# Mutating a minibinder against a YdhG-like protein

Target, a YdhG-like domain-containing protein from Flavobacteriales: MKPSEVYILRQSSAFQEIIFYVISVIEQEIEGVELLFKWGIPYFYYHKKPFIYIAPNKTKGFVDVGFARGFQLHLHQSILIDENRNTVKSLRYFNIDSVDDSVLRDLIQEAKLLYKKIA

Starting minibinder, 73 residues: MSPREELIEELKMKLVRAFLRKYQKKNGKDGTKDKFKKGMKVVREQLKKIDEDPENFPEPEDVVAEIIERYVN

Folding the sequences together gives this model.
Amino acid sequence: MKPSEVYILRQSSAFQEIIFYVISVIEQEIEGVELLFKWGIPYFYYHKKPFIYIAPNKTKGFVDVGFARGFQLHLHQSILIDENRNTVKSLRYFNIDSVDDSVLRDLIQEAKLLYKKIA
Amino acid sequence: MSPREELIEELKMKLVRAFLRKYQKKNGKDGTKDKFKKGMKVVREQLKKIDEDPENFPEPEDVVAEIIERYVN
Repeated sequence: MKPSEVYILRQSSAFQEIIFYVISVIEQEIEGVELLFKWGIPYFYYHKKPFIYIAPNKTKGFVDVGFARGFQLHLHQSILIDENRNTVKSLRYFNIDSVDDSVLRDLIQEAKLLYKKIA
Repeated sequence: MSPREELIEELKMKLVRAFLRKYQKKNGKDGTKDKFKKGMKVVREQLKKIDEDPENFPEPEDVVAEIIERYVN
């Protein structure tokens, strides 16, 4: 069993709802994405590079969905959070109802274009 | 981790992965968050049953087939 899955199962039911929904969307949008466990959190890799991570924050009550190359994205910039980071930008979800599917799917597809299989 | 805890976690992830796979197949992009929430609520109820009696829990794939049919259809 994968360490990422053990980690997710240990989250609260509210966080599990968000996390599993986001996982289902990412896996639906991207063929060949691999869910790993890196730096203590679930981390999707695409073409063997860091792609999207999922970071629960129990203290503040949200789940961040971070794009490893977030500063290279152009869509939905008013929604993405950078918090003075230099490469990563994230979406922040307090509950599953706050997940905007179109925004999430748009950003996943834009981020996909930043990754090339060896040409 | 004890053997019992390993069995519990293995069953739980089989259940969740089966749900995610079948939800995705059944609904594609037409699924709604409401359908996902309803199905996931029942999955969480089954996770508690796994905690209580993992040795007698039915095959997760069969359990999920029922969940999808009743709540994600």

The site is mostly helical. The target presents hydrophobic L9, F20, Y21 and I96 among polar S13, Q16, S24 and Q28 and acidic E5, E17, E27, E29 and D97. The binder meets it with helix 1, helix 2 and the loop between them.

All structures and outcomes here come from computational prediction, not measurement. Each trial modifies the current lead, initially the starting design, and its mutations carry forward only if the variant ranks higher.

## Trial 1: F36V and R44H

Does predicted binding rise after F36V and R44H?

Result: No, it stays flat. On helix 2, V36 keeps target Y21 and I96 but loses F20, while H44 stays against target S13 and gives up the salt bridge to E17. Either both mutations are tolerated or their effects cancel.

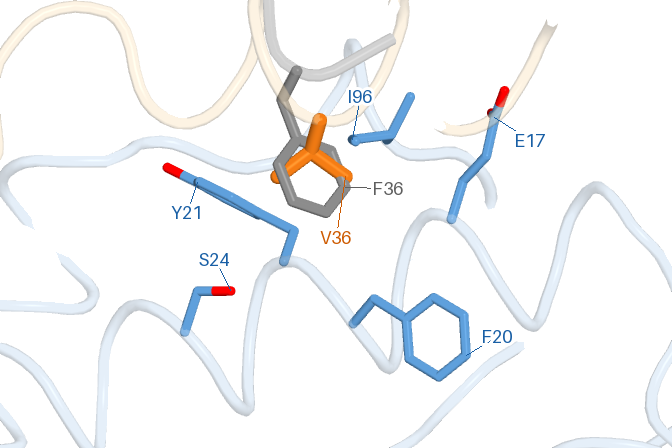
F36V beside target E17, F20, Y21 and I96, with the old side chain gray, the new one orange and target residues blue. Each close-up shows one of several predicted models, with close polar atoms joined by dashes; some don't hold up in repeat predictions, and the text doesn't count them.

## Trial 2: G28D and F36L

If I introduce G28D and F36L, does predicted binding go down?

Result: Yes, it drops. In the current lead, the backbone of loop residue G28 hydrogen-bonds to target Q28, and F36 rests against target F20, Y21 and I96. The variant cannot be placed reliably, so its contacts offer no explanation.

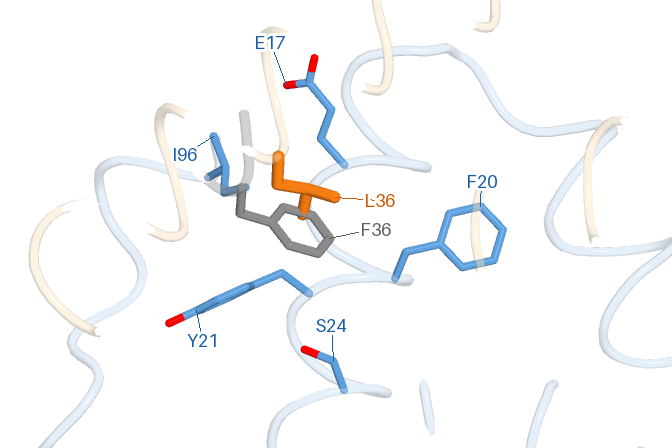
F36L near target F20, Y21 and I96.

## Trial 3: M13N and K37N

Do M13N and K37N reduce the binder's predicted affinity?

Result: Yes, it seems to decrease. M13 on helix 1 lies against target E5 and L9, while K37 on helix 2 touches target E17 and I96 and pairs with D97. Both asparagines merely graze the target. Lost hydrophobic packing, lost charge pairing or both could be responsible.

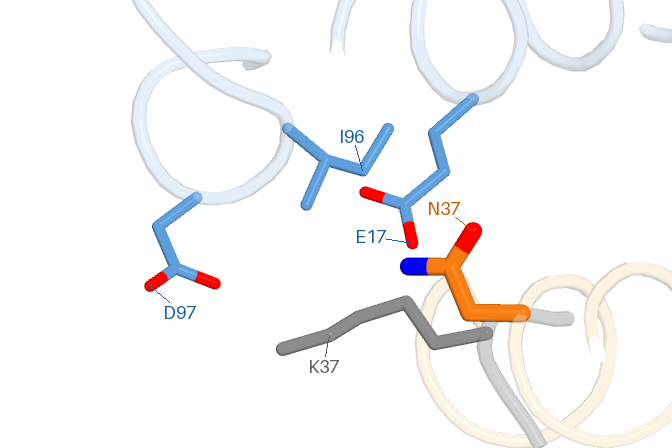
K37N with target E17, I96 and D97.

## Trial 4: F36L and M40Y

What happens to modelled binding with F36L and M40Y?

Result: It gets much weaker. Binder F36 and M40, one turn apart on helix 2, both lean on target F20. Changing them together may disrupt that shared packing, but the variant has no dependable placement to confirm this.

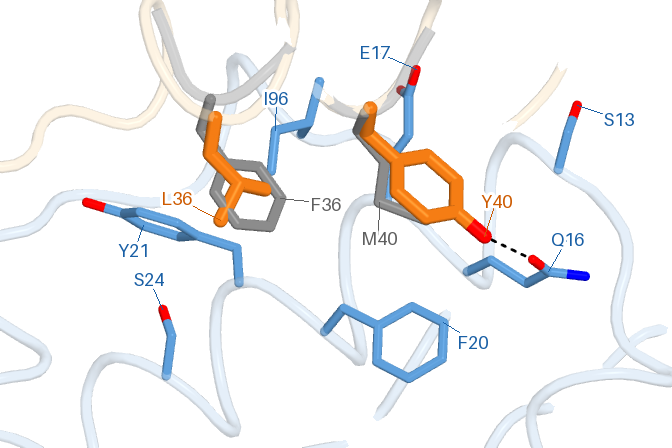
F36L and M40Y near target E17, F20, Y21 and I96.

## Trial 5: R44F

How does the R44F variant compare with the current lead in predicted affinity?

Result: It outperforms it by a wide margin and becomes the current lead. Binder R44 touches target S13 and forms a salt bridge with E17, whereas F44 spreads over target S13, Q16 and E17. Even polar side chains contain nonpolar carbons, and covering these probably repays more than an exposed charge pair does.

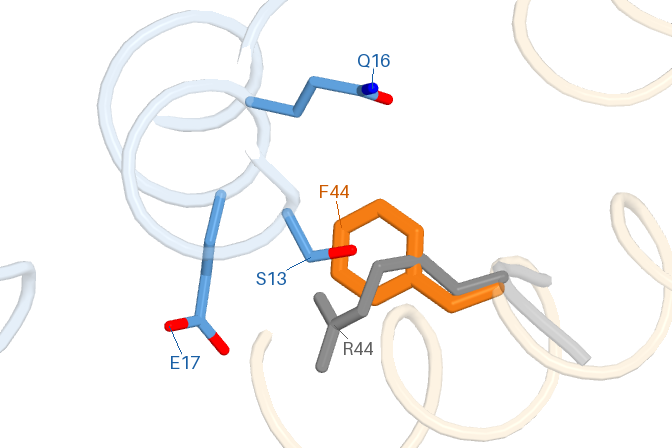
R44F with target S13, Q16 and E17.

## Trial 6: Y23F and F44E

Is the variant with Y23F and F44E predicted to bind better than the current lead?

Result: No, it underperforms. Position 23 on helix 1 goes from faint contact to none that persists. Binder E44 keeps target S13, loses the packing against Q16 and E17, and brings a negative charge close to E17. Repulsion and reduced packing are plausible causes, though the mutations are not separated.

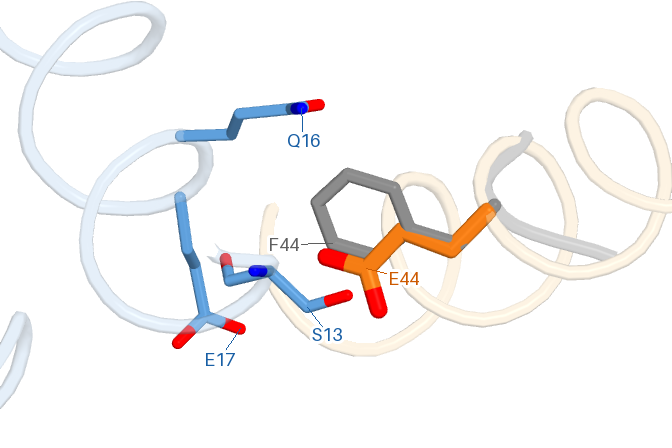
F44E with target S13, Q16 and E17.

## Trial 7: L47F

Does computed binding rise after L47F?

Result: Yes, it rises, and L47F carries forward. On helix 2, L47 only brushes target L9 and Q16, whereas F47 settles against target L9. The larger ring probably closes a gap to this hydrophobic side chain.

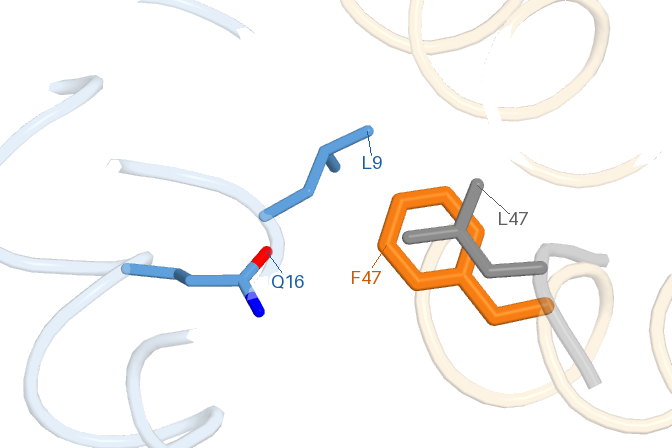
L47F with target L9 and Q16.

## Trial 8: E9L and L20I

If I introduce E9L and L20I, does predicted binding go down?

Result: No, it goes up, and both helix 1 mutations join the current lead. Binder E9 touches target M1 and L9 and pairs with R10; the replacing leucine meets target V6 and L9. Binder I20 keeps target F20 and adds S24. Closer packing may help, but neither mutation can take the credit alone.

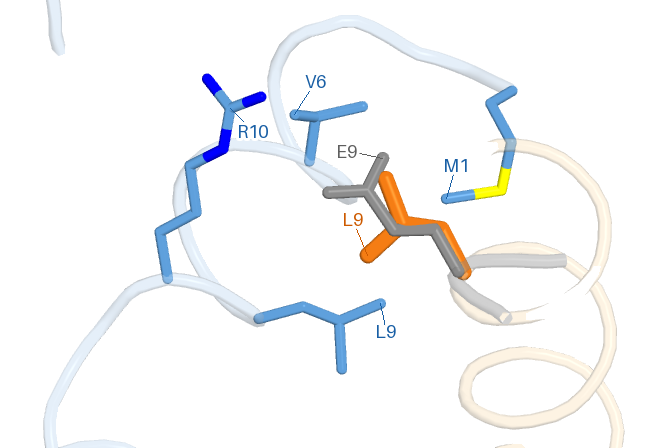
E9L with target M1, V6, L9 and R10.

## Trial 9: M40W and F44L

Do M40W and F44L reduce predicted affinity?

Result: No, it seems steady. Binder M40 only skims target E17 and F20, while W40 covers both and target Q16. Meanwhile, binder L44 retains just S13 of the three target residues beneath the former ring. Packing shifts along helix 2 without a net benefit.

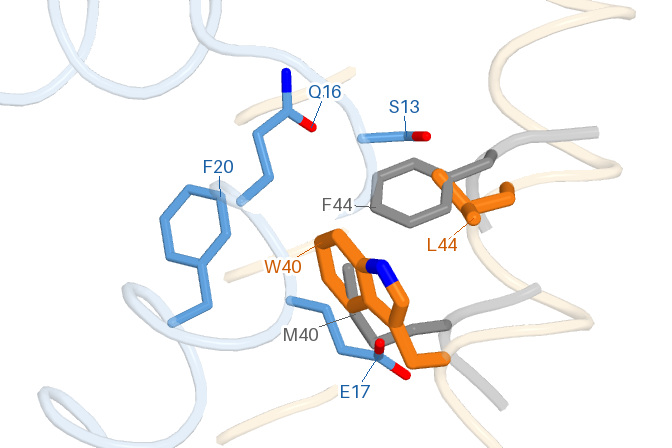
M40W and F44L with target S13, Q16, E17 and F20.

## Trial 10: Y23L and N27F

What happens to modelled binding with Y23L and N27F?

Result: It improves, and both mutations are kept. Neither helix 1 position holds a lasting contact with the target, before or after, so direct contacts do not explain the gain. Binder F36 adds target E17 and binder I20 loses target F20, perhaps reflecting a change in how the helices sit.

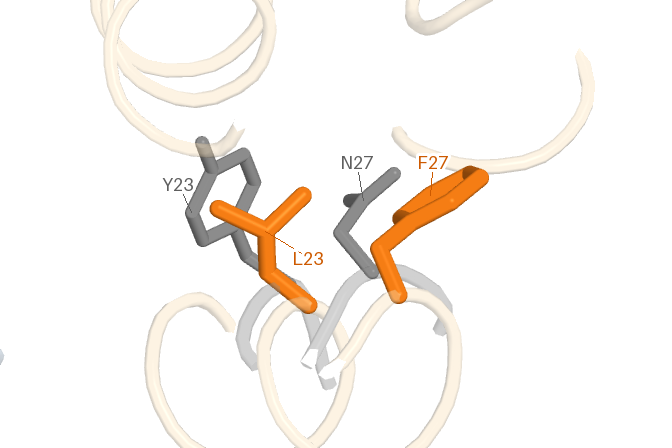
Y23L and N27F, with no target residue close enough to be drawn.

## Trial 11: L9E

How does the L9E variant compare with the current lead in predicted affinity?

Result: It matches it closely. The restored glutamate keeps target L9 but loses V6, and binder R17 gains a salt bridge to target E5. Leucine at binder position 9 looks dispensable in this background, although it stays in the current lead.

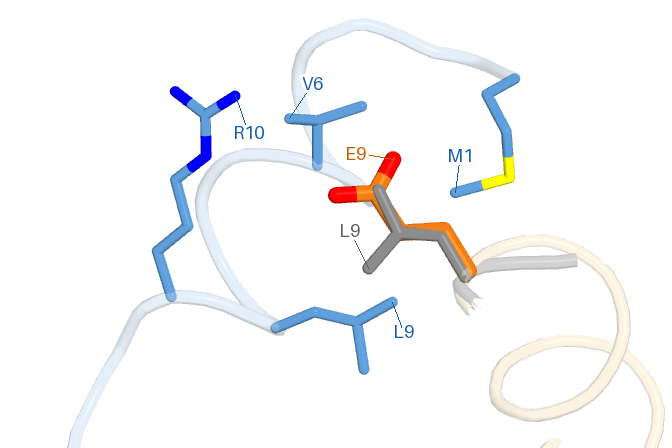
L9E with target M1, V6, L9 and R10.

## Trial 12: I20Q

Is it fair to say that the I20Q variant outperforms the current lead in predicted binding?

Result: No, the two are on par. Binder I20 rests on target S24, whereas Q20 hydrogen-bonds to target S24 and the backbone of F20. Binder Q24 and G28 lose their own hydrogen bonds to the target, which may offset the new ones.

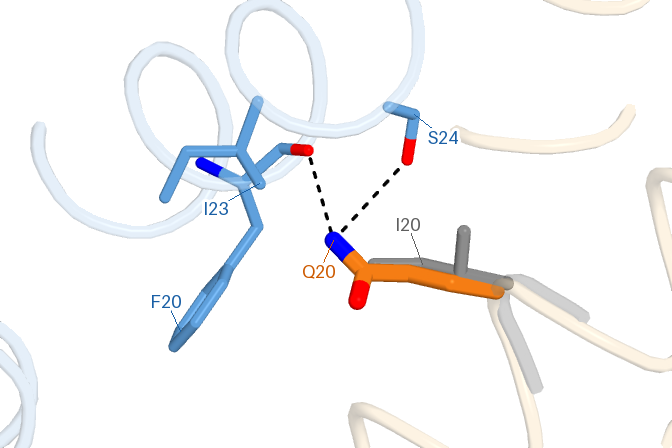
I20Q with target F20, I23 and S24.

## Trial 13: F36I

Does predicted binding rise after F36I?

Result: No, it falls. Binder F36 spans target E17, F20, Y21 and I96, while I36 reaches only Y21. A broad ring probably fills this space better. Still, valine shows no net cost alongside R44H in trial 1, so the penalty for a smaller residue may depend on the surrounding sequence.

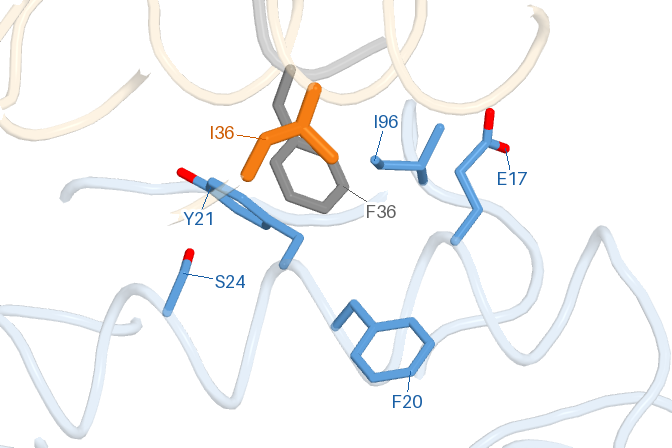
F36I near target E17, F20, Y21 and I96.

## Trial 14: R17Y

If I introduce R17Y, does computed binding go down?

Result: No, it holds steady. R17 on helix 1 forms a salt bridge with target E27, whereas Y17 makes only glancing contact with target E5. That charge pair apparently contributes little.

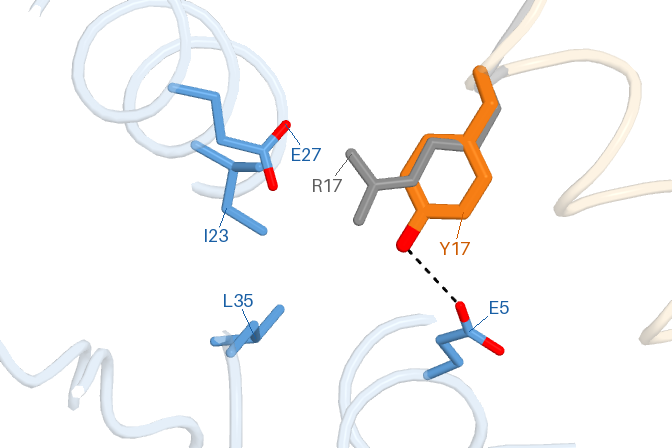
R17Y with target E5, I23, E27 and L35.

## Trial 15: T32E and F36Y

Do T32E and F36Y reduce predicted affinity?

Result: No, it seems unchanged. On helix 2, T32 hardly reaches the target, while E32 meets target Y21 and pairs with R105, but also approaches acidic D101. Binder Y36 keeps the ring's packing and adds hydrogen bonds to the backbone of target E17 and Y21. These gains may be balanced by repulsion and by the lost bond from binder G28 to target Q28.

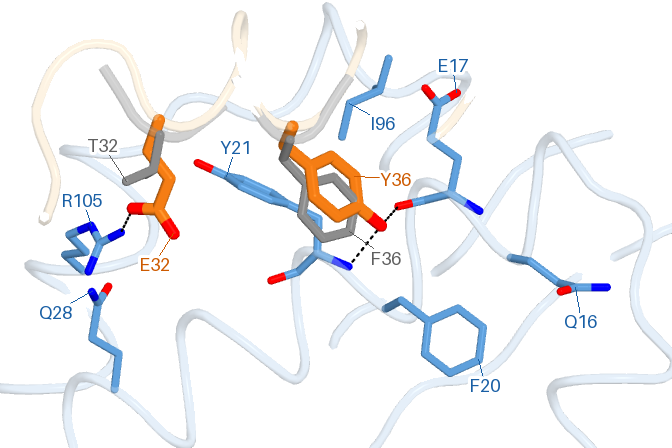
F36Y and T32E near target E17, F20, Y21, I96 and R105.

## Trial 16: M13L and K33H

What happens to modelled binding with M13L and K33H?

Result: It is roughly unchanged. Binder L13 keeps target M1 and E5 but loses L9 and F20. On helix 2, H33 lies against target Y21 and I96 as the lysine does, but hydrogen-bonds to the target backbone at I96 instead of D97 and V99. The pair appears tolerated despite less packing.

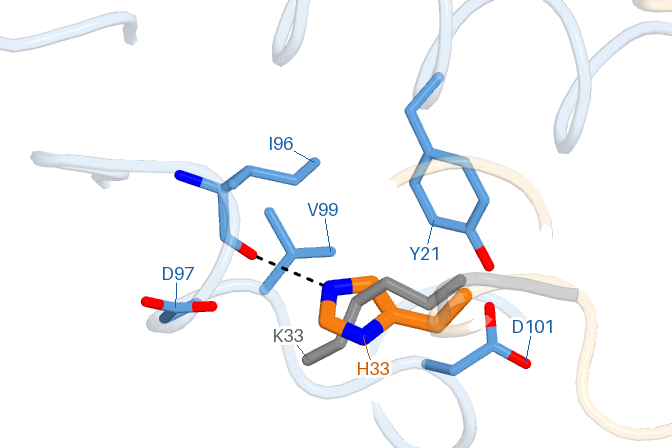
K33H with target Y21, I96, D97 and V99.

## Trial 17: F44L

How does F44L alone compare with the current lead in predicted affinity?

Result: The two match closely. Binder L44 keeps target S13 while losing Q16 and E17. This refines trial 5: having a hydrophobic residue in place of a charged one may matter more than the ring's wider reach.

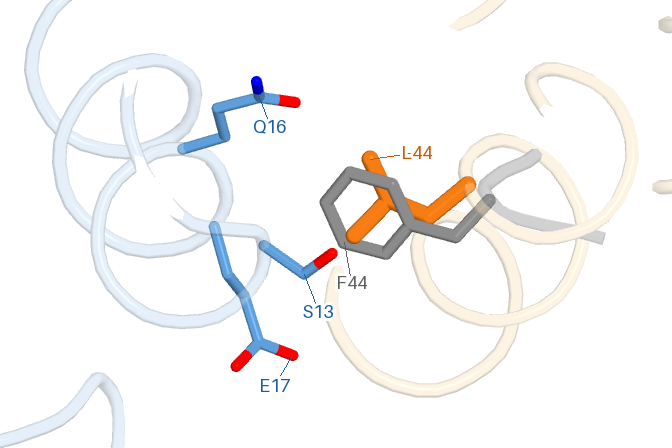
F44L with target S13, Q16 and E17.

## Trial 18: M13F and K33H

Is the variant with M13F and K33H predicted to bind better than the current lead?

Result: No, performance is on par. Binder F13 meets the same target residues as methionine: M1, E5, L9 and F20. Binder H33 again keeps its packing and moves its hydrogen bonding to the backbone of target I96. With leucine, phenylalanine and methionine faring alike, position 13 seems to accept varied hydrophobic shapes.

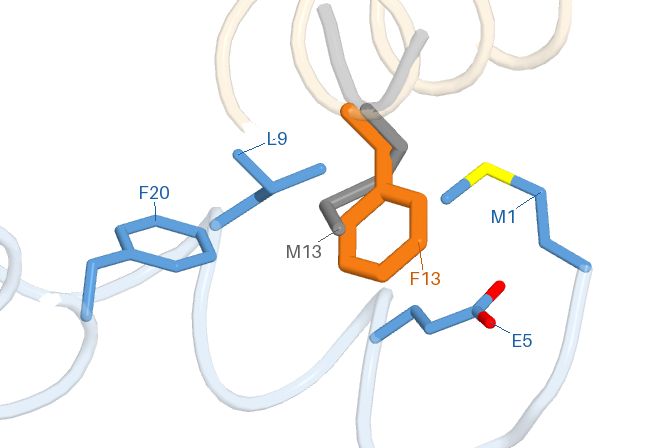
M13F with target M1, E5, L9 and F20.

## Trial 19: F47M

Does predicted binding rise after F47M?

Result: No, it stays flat. Binder F47 presses against target L9, whereas M47 only grazes target L9 and Q16. Leucine makes similarly faint contacts yet ranks below phenylalanine in trial 7, so contacts alone do not explain this position's preferences.

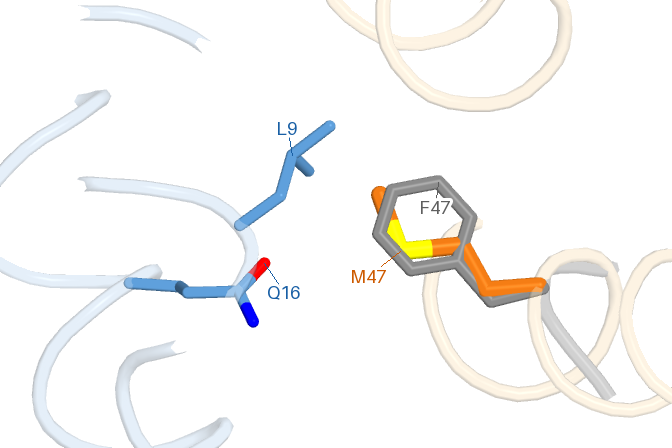
F47M with target L9 and Q16.

## What this target wants from a binder

The best design comes from trial 10 and carries E9L, L20I, Y23L, N27F, R44F and L47F. It ranks far above the start, and its interface is predicted with confidence.

Final sequence: MSPREELILELKMKLVRAFIRKLQKKFGKDGTKDKFKKGMKVVFEQFKKIDEDPENFPEPEDVVAEIIERYVN

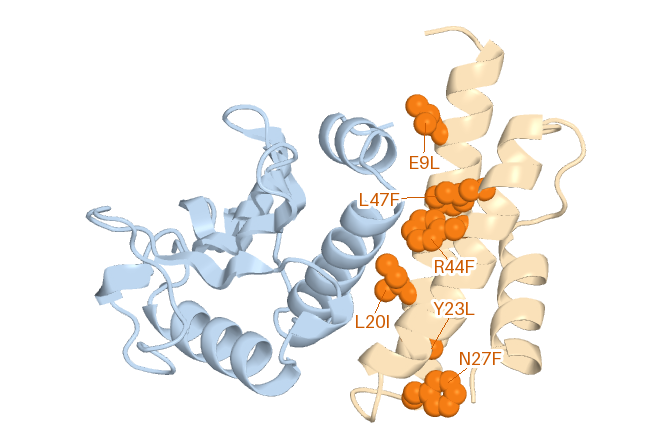
The whole final complex, with the target pale blue, the binder pale orange and side chains that differ from the start as orange spheres.

On binder helix 2, the predictions favor a hydrophobic residue at position 44, either phenylalanine or leucine, over target S13. They favor an aromatic ring at 36 against target F20, Y21 and I96, and phenylalanine or methionine at 47 near target L9. Binder K33 and K37 engage the region around target I96 and D97, with histidine tolerated at 33.

On binder helix 1, they favor a hydrophobic residue at 13, although it is only varied alongside other mutations, and the pairing of L23 with F27, despite their lack of steady target contact. Positions 9, 17 and 20 each accept side chains of quite different chemistry.

The predictions argue against isoleucine at binder position 36. With less certainty, because these mutations come in pairs, they also argue against leucine at 36, glutamate at 44 beside target E17, and asparagines at 13 and 37. Added hydrogen bonds or salt bridges do not by themselves ensure better predicted binding.